The binder covers a surface made mostly of loops on a peptidase S24/S26A/S26B/S26C domain-containing protein. One loop carries a tryptophan between a proline and a lysine, while a nearby acidic loop runs into a short helix bearing a histidine and an asparagine. All structures and binding outcomes here come from computation, not measurement.

Target sequence: MLSKTSTTCFGTSKAEAKSRGSARVERLSRIVVRIHGDSMWPTFRDGDQVEAVAGLLPELGDIVVAKHPWKSVHIVKRVKDIQPSGFFLEGDNPDPTGSEDSHNFGPIPASLIIAAIPN

Starting antibody Fv: VH: QVQLQQSGPELVRPGVSVKISCKGSGYTFIKQPIHWVKQSHAKSLEWIGVFNADVDYTNYNQKFKGRATMTVDKSSSTAYMELARLTSEDSAIYYCARLTFFTDDDDDMDYWGQGTSVTVSS VL: DIVLTQSPASLAVSLGQRATISCRASESLSPGRRTFMNWFQQKPGQPPKLLISAASKLQSGVPARFIGSGSGTDFSLNIHPVEEDDTAMYFCQQNNDGQITFGGGTKLEIK

Numbering is sequential along each chain. Binder residues are marked VH or VL, and unmarked residues belong to the target. Each step is compared with the parent sequence, the best design up to that point.

Step 1 changes VH proline 33 to arginine, VH asparagine 52 to isoleucine and VH valine 55 to leucine. VH Pro33 rests on Trp70, VH Asn52 hydrogen-bonds to the Pro69 backbone, and VH Val55 contacts Pro69 and Leu112. The result is a large predicted loss, with no reliable binding mode. Isoleucine cannot make the side-chain hydrogen bond, and arginine may crowd Trp70.

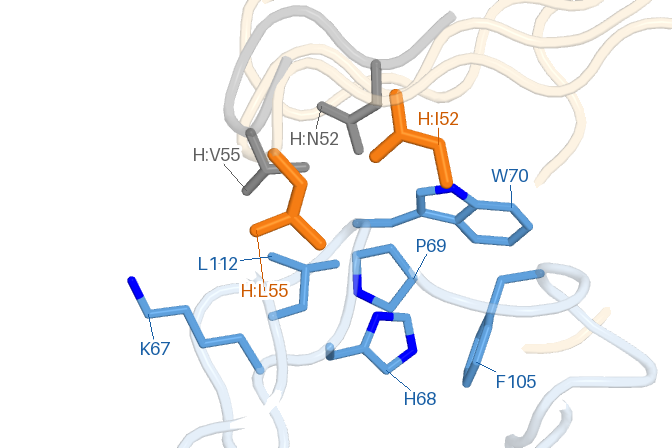
VH valine 55 to leucine and asparagine 52 to isoleucine, overlaid on the parent pose near Pro69, Trp70 and Leu112, with old side chains gray, new ones orange and target residues blue. Throughout, dashed lines are the polar contacts of just the one model drawn; only those that persist from model to model count as bonds in the text.

Step 2 changes VH aspartate 104 to serine, VL asparagine 95 to lysine and VL asparagine 96 to tryptophan. The aspartate lies against Gly98. Both asparagines graze His103, and VL Asn95 also reaches Asn104. The variant badly underperforms in silico and cannot be placed with confidence. Two larger side chains may overfill the space beside the helix.

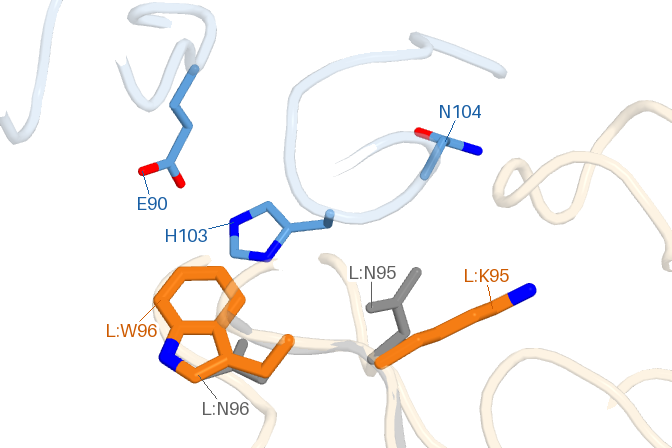
VL asparagine 95 to lysine and asparagine 96 to tryptophan, overlaid on the parent pose near His103 and Asn104.

Step 3 changes VH asparagine 52 to arginine, VH leucine 99 to methionine and VH aspartate 104 to tyrosine. The original residues respectively bond to the Pro69 backbone, brush Trp70 and contact Gly98. Predicted binding is sharply reduced, and the pose is uncertain. Short polar groups may fit against these loops better than bulky ones do, though no substitution is isolated.

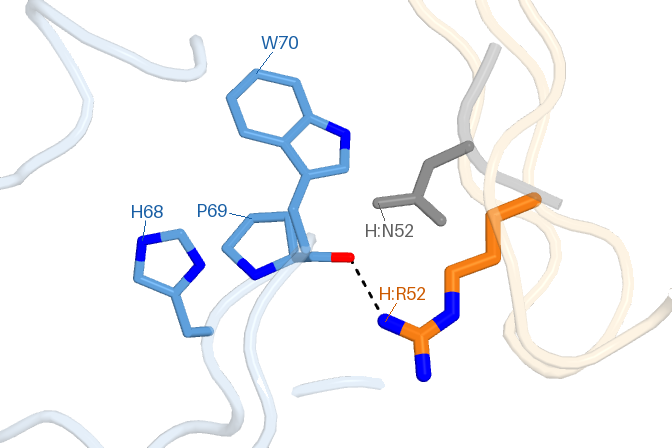
VH asparagine 52 to arginine beside His68, Pro69 and Trp70.

Step 4 changes VH lysine 31 to aspartate, VL asparagine 96 to phenylalanine and VL aspartate 97 to asparagine. VH Lys31 lightly contacts Trp70 and Ser72, VL Asn96 His103, and VL Asp97 Phe88 and Pro107. The combination is predicted to be beneficial and becomes the parent sequence. VL Phe96 lies against His103, and VL Asn97 forms a backbone-to-backbone hydrogen bond with it. VL Arg34 also gains a bond to His103 and VL Asn95 one to Asn104, while VH Asp31 only skims Ser72. A closer fit around the helix is the likely explanation.

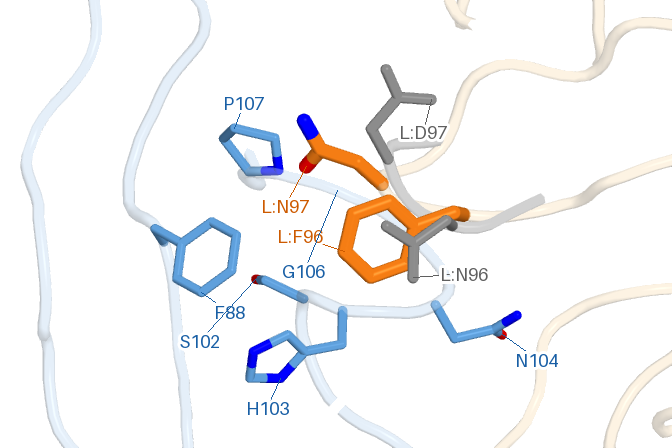
VL aspartate 97 to asparagine and asparagine 96 to phenylalanine near Phe88, His103 and Asn104, with the old binder overlaid on the new pose.

Step 5 changes VH aspartate 31 to glycine, VH aspartate 105 to serine and VL phenylalanine 96 to tryptophan. VH Asp31 grazes Ser72, VH Asp105 has no stable contact, and VL Phe96 sits on His103. A large predicted loss follows. Neither new VH residue engages the target, and VL Trp96 hardly reaches His103. The pose shifts, taking VL Pro31 off His103 and breaking backbone bonds from VL Asn95 and VL Gly98 to Asn104. As in step 2, tryptophan may be too large here.

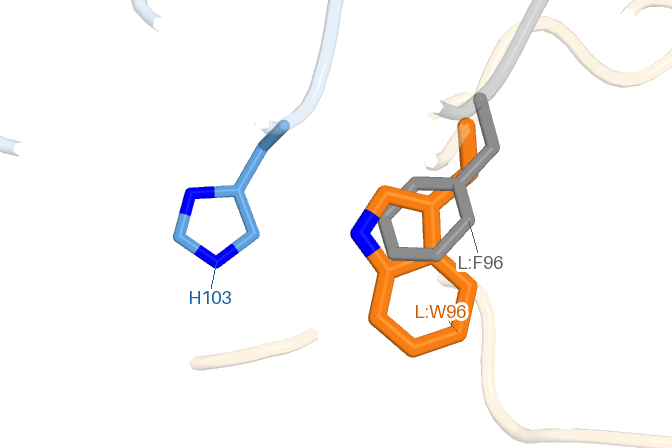
VL phenylalanine 96 to tryptophan beside His103.

Step 6 changes only VL glycine 98 to isoleucine. The glycine's backbone hydrogen-bonds to that of Asn104. The substitution is predicted to be strongly deleterious, leaving no dependable pose. A branched side chain probably obstructs this close approach or disfavors the loop shape that glycine allows.

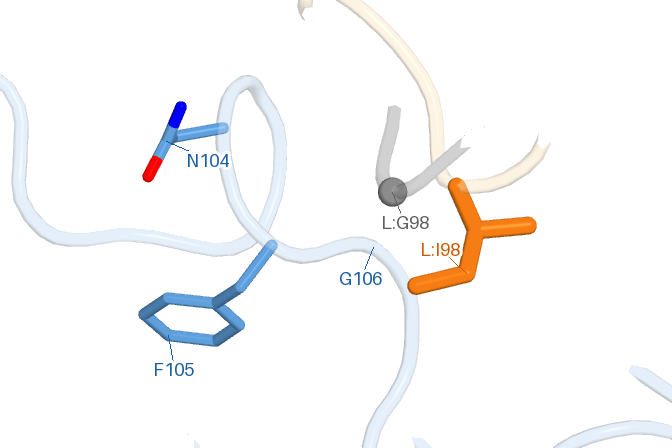
VL glycine 98 to isoleucine, overlaid on the parent pose near Asn104, Phe105 and Gly106.

Step 7 changes VH glutamine 32 to tyrosine, at a position with no lasting target contact. Predicted binding is improved, and the substitution is carried forward. The tyrosine makes no steady contact either, while VH Phe102 leaves Glu100 and VL Asn95 loses its bond to Asn104. The contacts do not explain this gain.

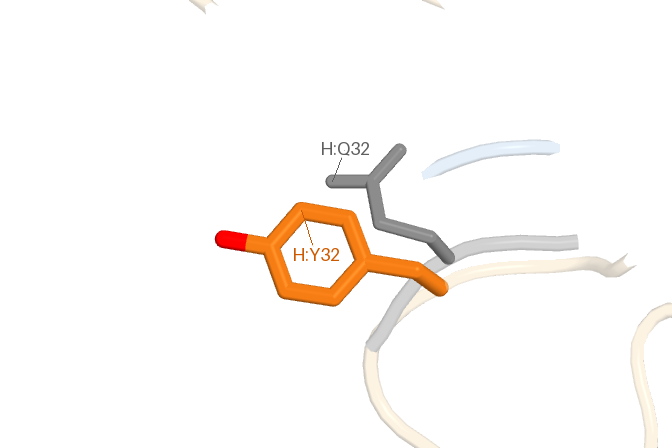
VH glutamine 32 to tyrosine, with no target residue near enough to draw.

Step 8 changes VH aspartate 31 to glutamate, VH phenylalanine 101 to tryptophan and VL arginine 33 to methionine. VH Asp31 brushes Ser72, and VL Arg33 forms a salt bridge with Asp95. VH Phe101 nestles among His68, Trp70, Lys71, Glu100, Asn104 and Phe105. The variant underperforms in silico by a wide margin. VH Glu31 gains a backbone bond to Ser72, but VH Trp101 retains only Trp70, and VL Met33 meets Asp95 and Pro96 without a charge. The lost nest and salt bridge plausibly outweigh the new contacts.

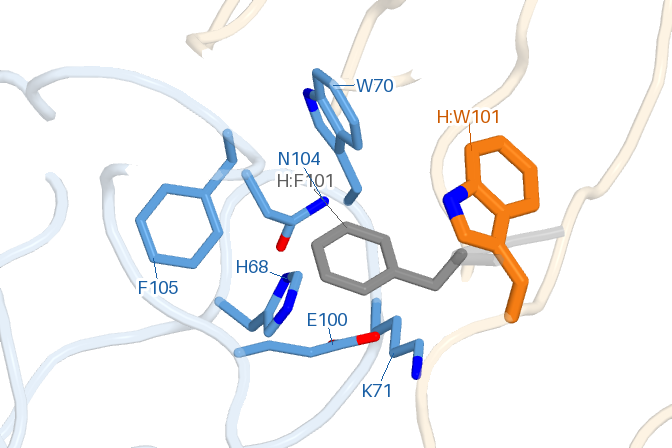
VH phenylalanine 101 to tryptophan among His68, Trp70, Lys71, Glu100, Asn104 and Phe105.

Step 9 changes VH proline 33 to glycine, VH tyrosine 57 to leucine and VL asparagine 95 to serine. VH Pro33 contacts Trp70, VH Tyr57 spans Pro69 and Pro109, and VL Asn95 grazes His103 and Asn104. Predicted binding is greatly reduced. In a shifted pose, VH Gly33 bonds to the Trp70 backbone and VL Ser95 meets Trp70, but VH Leu57 keeps only Pro69. The VL Arg33 salt bridge and the VL Arg34 bond to His103 disappear. The binder seems to trade its hold on the acidic loop and helix for contacts around Trp70.

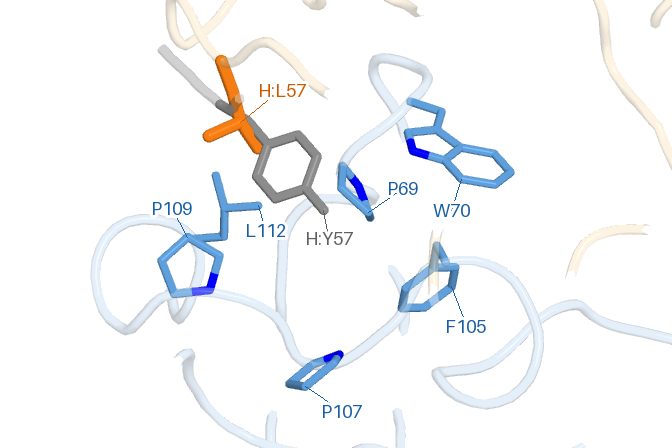
VH tyrosine 57 to leucine near Pro69, Pro109 and Leu112.

Step 10 changes VH valine 55 to isoleucine, VH threonine 103 to serine and VL phenylalanine 96 to asparagine. VH Val55 sits against Lys67 and Leu112, VH Thr103 skims Glu100 and Asn104, and VL Phe96 covers His103. The outcome is a large predicted loss without a trustworthy pose. Removing the ring from His103 or enlarging the valine could each be responsible.

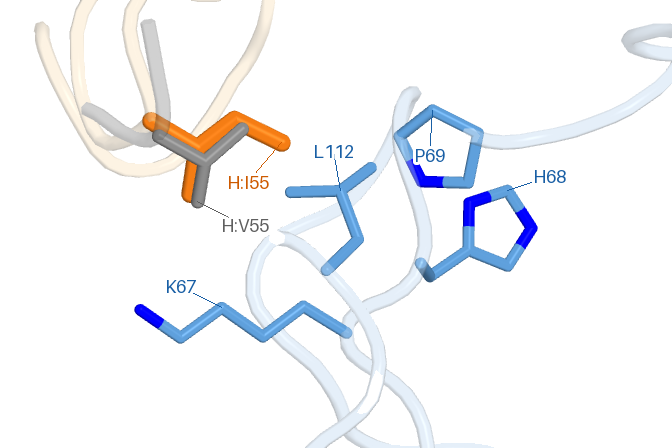
VH valine 55 to isoleucine near Lys67, Pro69 and Leu112.

Step 11 changes VH phenylalanine 102, which has no steady contact in the parent sequence, to glutamate. This is predicted to be highly deleterious. The glutamate forms a salt bridge with Lys71 but also lies close to Glu100. Repulsion and the loss of the aromatic ring probably cost more than the bridge returns.

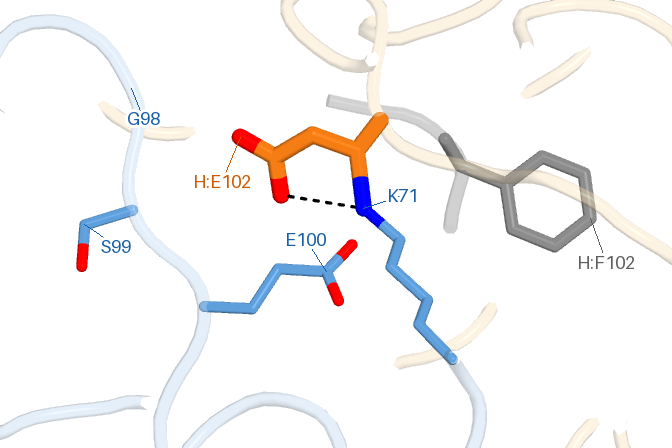
VH phenylalanine 102 to glutamate near Lys71 and Glu100, with the old binder overlaid on the new pose.

Step 12 changes VH threonine 103 to serine, VH aspartate 106 to proline and VL proline 31 to valine. VH Thr103 grazes Glu100 and Asn104, VH Asp106 has no stable contact, and VL Pro31 rests on His103. The variant outperforms the parent sequence in silico and replaces it. VH Ser103 hydrogen-bonds to Lys71, VL Val31 keeps the His103 contact, and VH Pro106 stays off the target. VH Phe102 settles on His68 and Lys71, and VH Asp104 bonds to the Ser99 backbone, although VL Phe96 and VL Arg34 let go of His103. The VH CDR3 loop appears better seated, perhaps stiffened by proline. Serine's presence here suggests it was not the main problem in step 10.

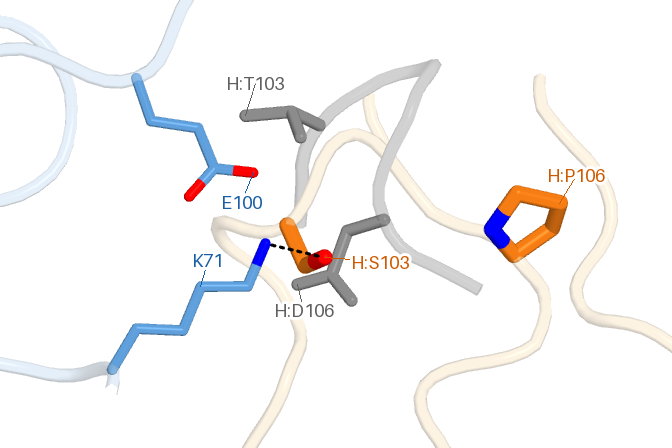
VH threonine 103 to serine and aspartate 106 to proline near Lys71 and Glu100, with the old binder overlaid on the new pose.

Step 13 changes VH proline 33, which lies on Trp70, to glycine alone. Predicted binding is essentially unchanged, and the parent sequence stays. Backbone bonds form from VH Gly33 to Trp70 and from VH Asp31 to Ser72, while VH Phe102 leaves His68, Trp70 and Lys71. These effects seem to cancel, which points toward the other substitutions in step 9, though the background differs.

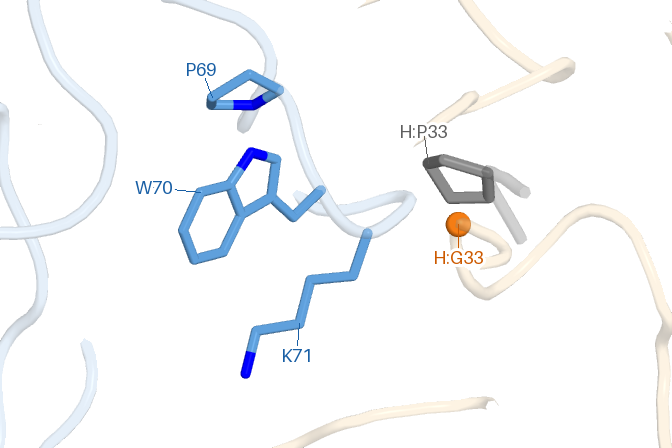
VH proline 33 to glycine beside Pro69, Trp70 and Lys71.

Step 14 changes VH aspartate 104 to lysine, VL arginine 33 to asparagine and VL arginine 34 to serine. VH Asp104 bonds to Ser99 and Glu100 despite the latter's like charge. VL Arg33 pairs with Asp95, and VL Arg34 pairs with Asp101 while bonding to Ser99 and Asn104. Predicted binding is much reduced. VH Lys104 only brushes Lys4 and Ser99, VL Asn33 grazes Asp95, and VL Ser34 bonds to the Gly98 backbone. VH Ser103 and VH Asp108 also release Lys71. Losing the salt bridges to the acidic loop is a likely cause.

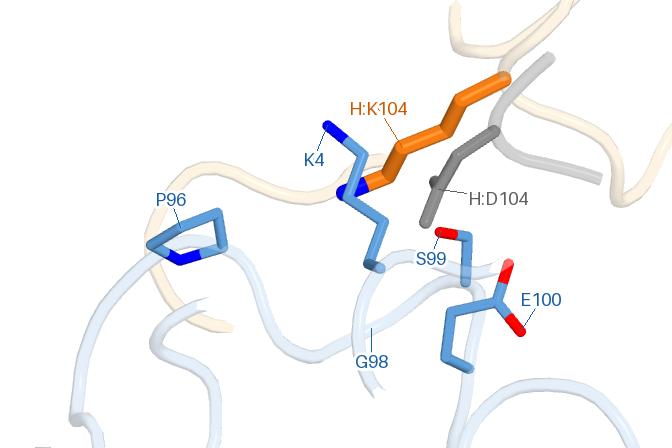
VH aspartate 104 to lysine near Lys4, Gly98, Ser99 and Glu100.

The best design is that of step 12, which includes the substitutions from steps 4 and 7. It shows a large predicted gain over the start, with moderate confidence in its interface.

Final sequence: VH: QVQLQQSGPELVRPGVSVKISCKGSGYTFIDYPIHWVKQSHAKSLEWIGVFNADVDYTNYNQKFKGRATMTVDKSSSTAYMELARLTSEDSAIYYCARLTFFSDDPDDMDYWGQGTSVTVSS VL: DIVLTQSPASLAVSLGQRATISCRASESLSVGRRTFMNWFQQKPGQPPKLLISAASKLQSGVPARFIGSGSGTDFSLNIHPVEEDDTAMYFCQQNFNGQITFGGGTKLEIK

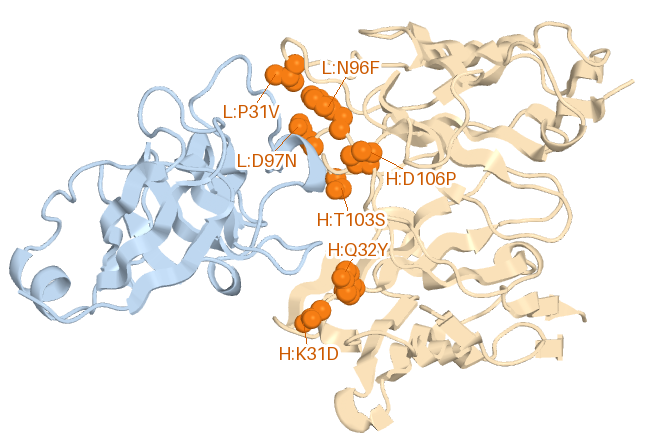
The final complex, with the target pale blue, the binder pale orange and side chains that differ from the start as orange spheres.

The predictions favor nonpolar cover for Trp70 and its neighbors, led by VH Phe101 and VH Phe102, with VH Val55 and VH Tyr57 over Leu112 and the prolines. Short polar side chains suit the loops: VH Asn52 and VH Asp104 bond to backbone, while VH Ser103 and VH Asp108 hold Lys71. Asp95 and Asp101 call for the long positive side chains of VL Arg33 and VL Arg34. Around His103 and Asn104, the favored set is VL Val31, VL Phe36, VL Phe96, asparagines at VL 95 and 97, and glycine at VL 98. Away from the target, VH Tyr32 is also favored.

The clearest things to avoid are a branched side chain at VL 98 and a negative charge at VH 102. On weaker evidence from combined substitutions, the predictions also disfavor tryptophan at VL 96 or VH 101, larger residues at VH 52 or 55, and replacing VH Asp104 or the two VL arginines.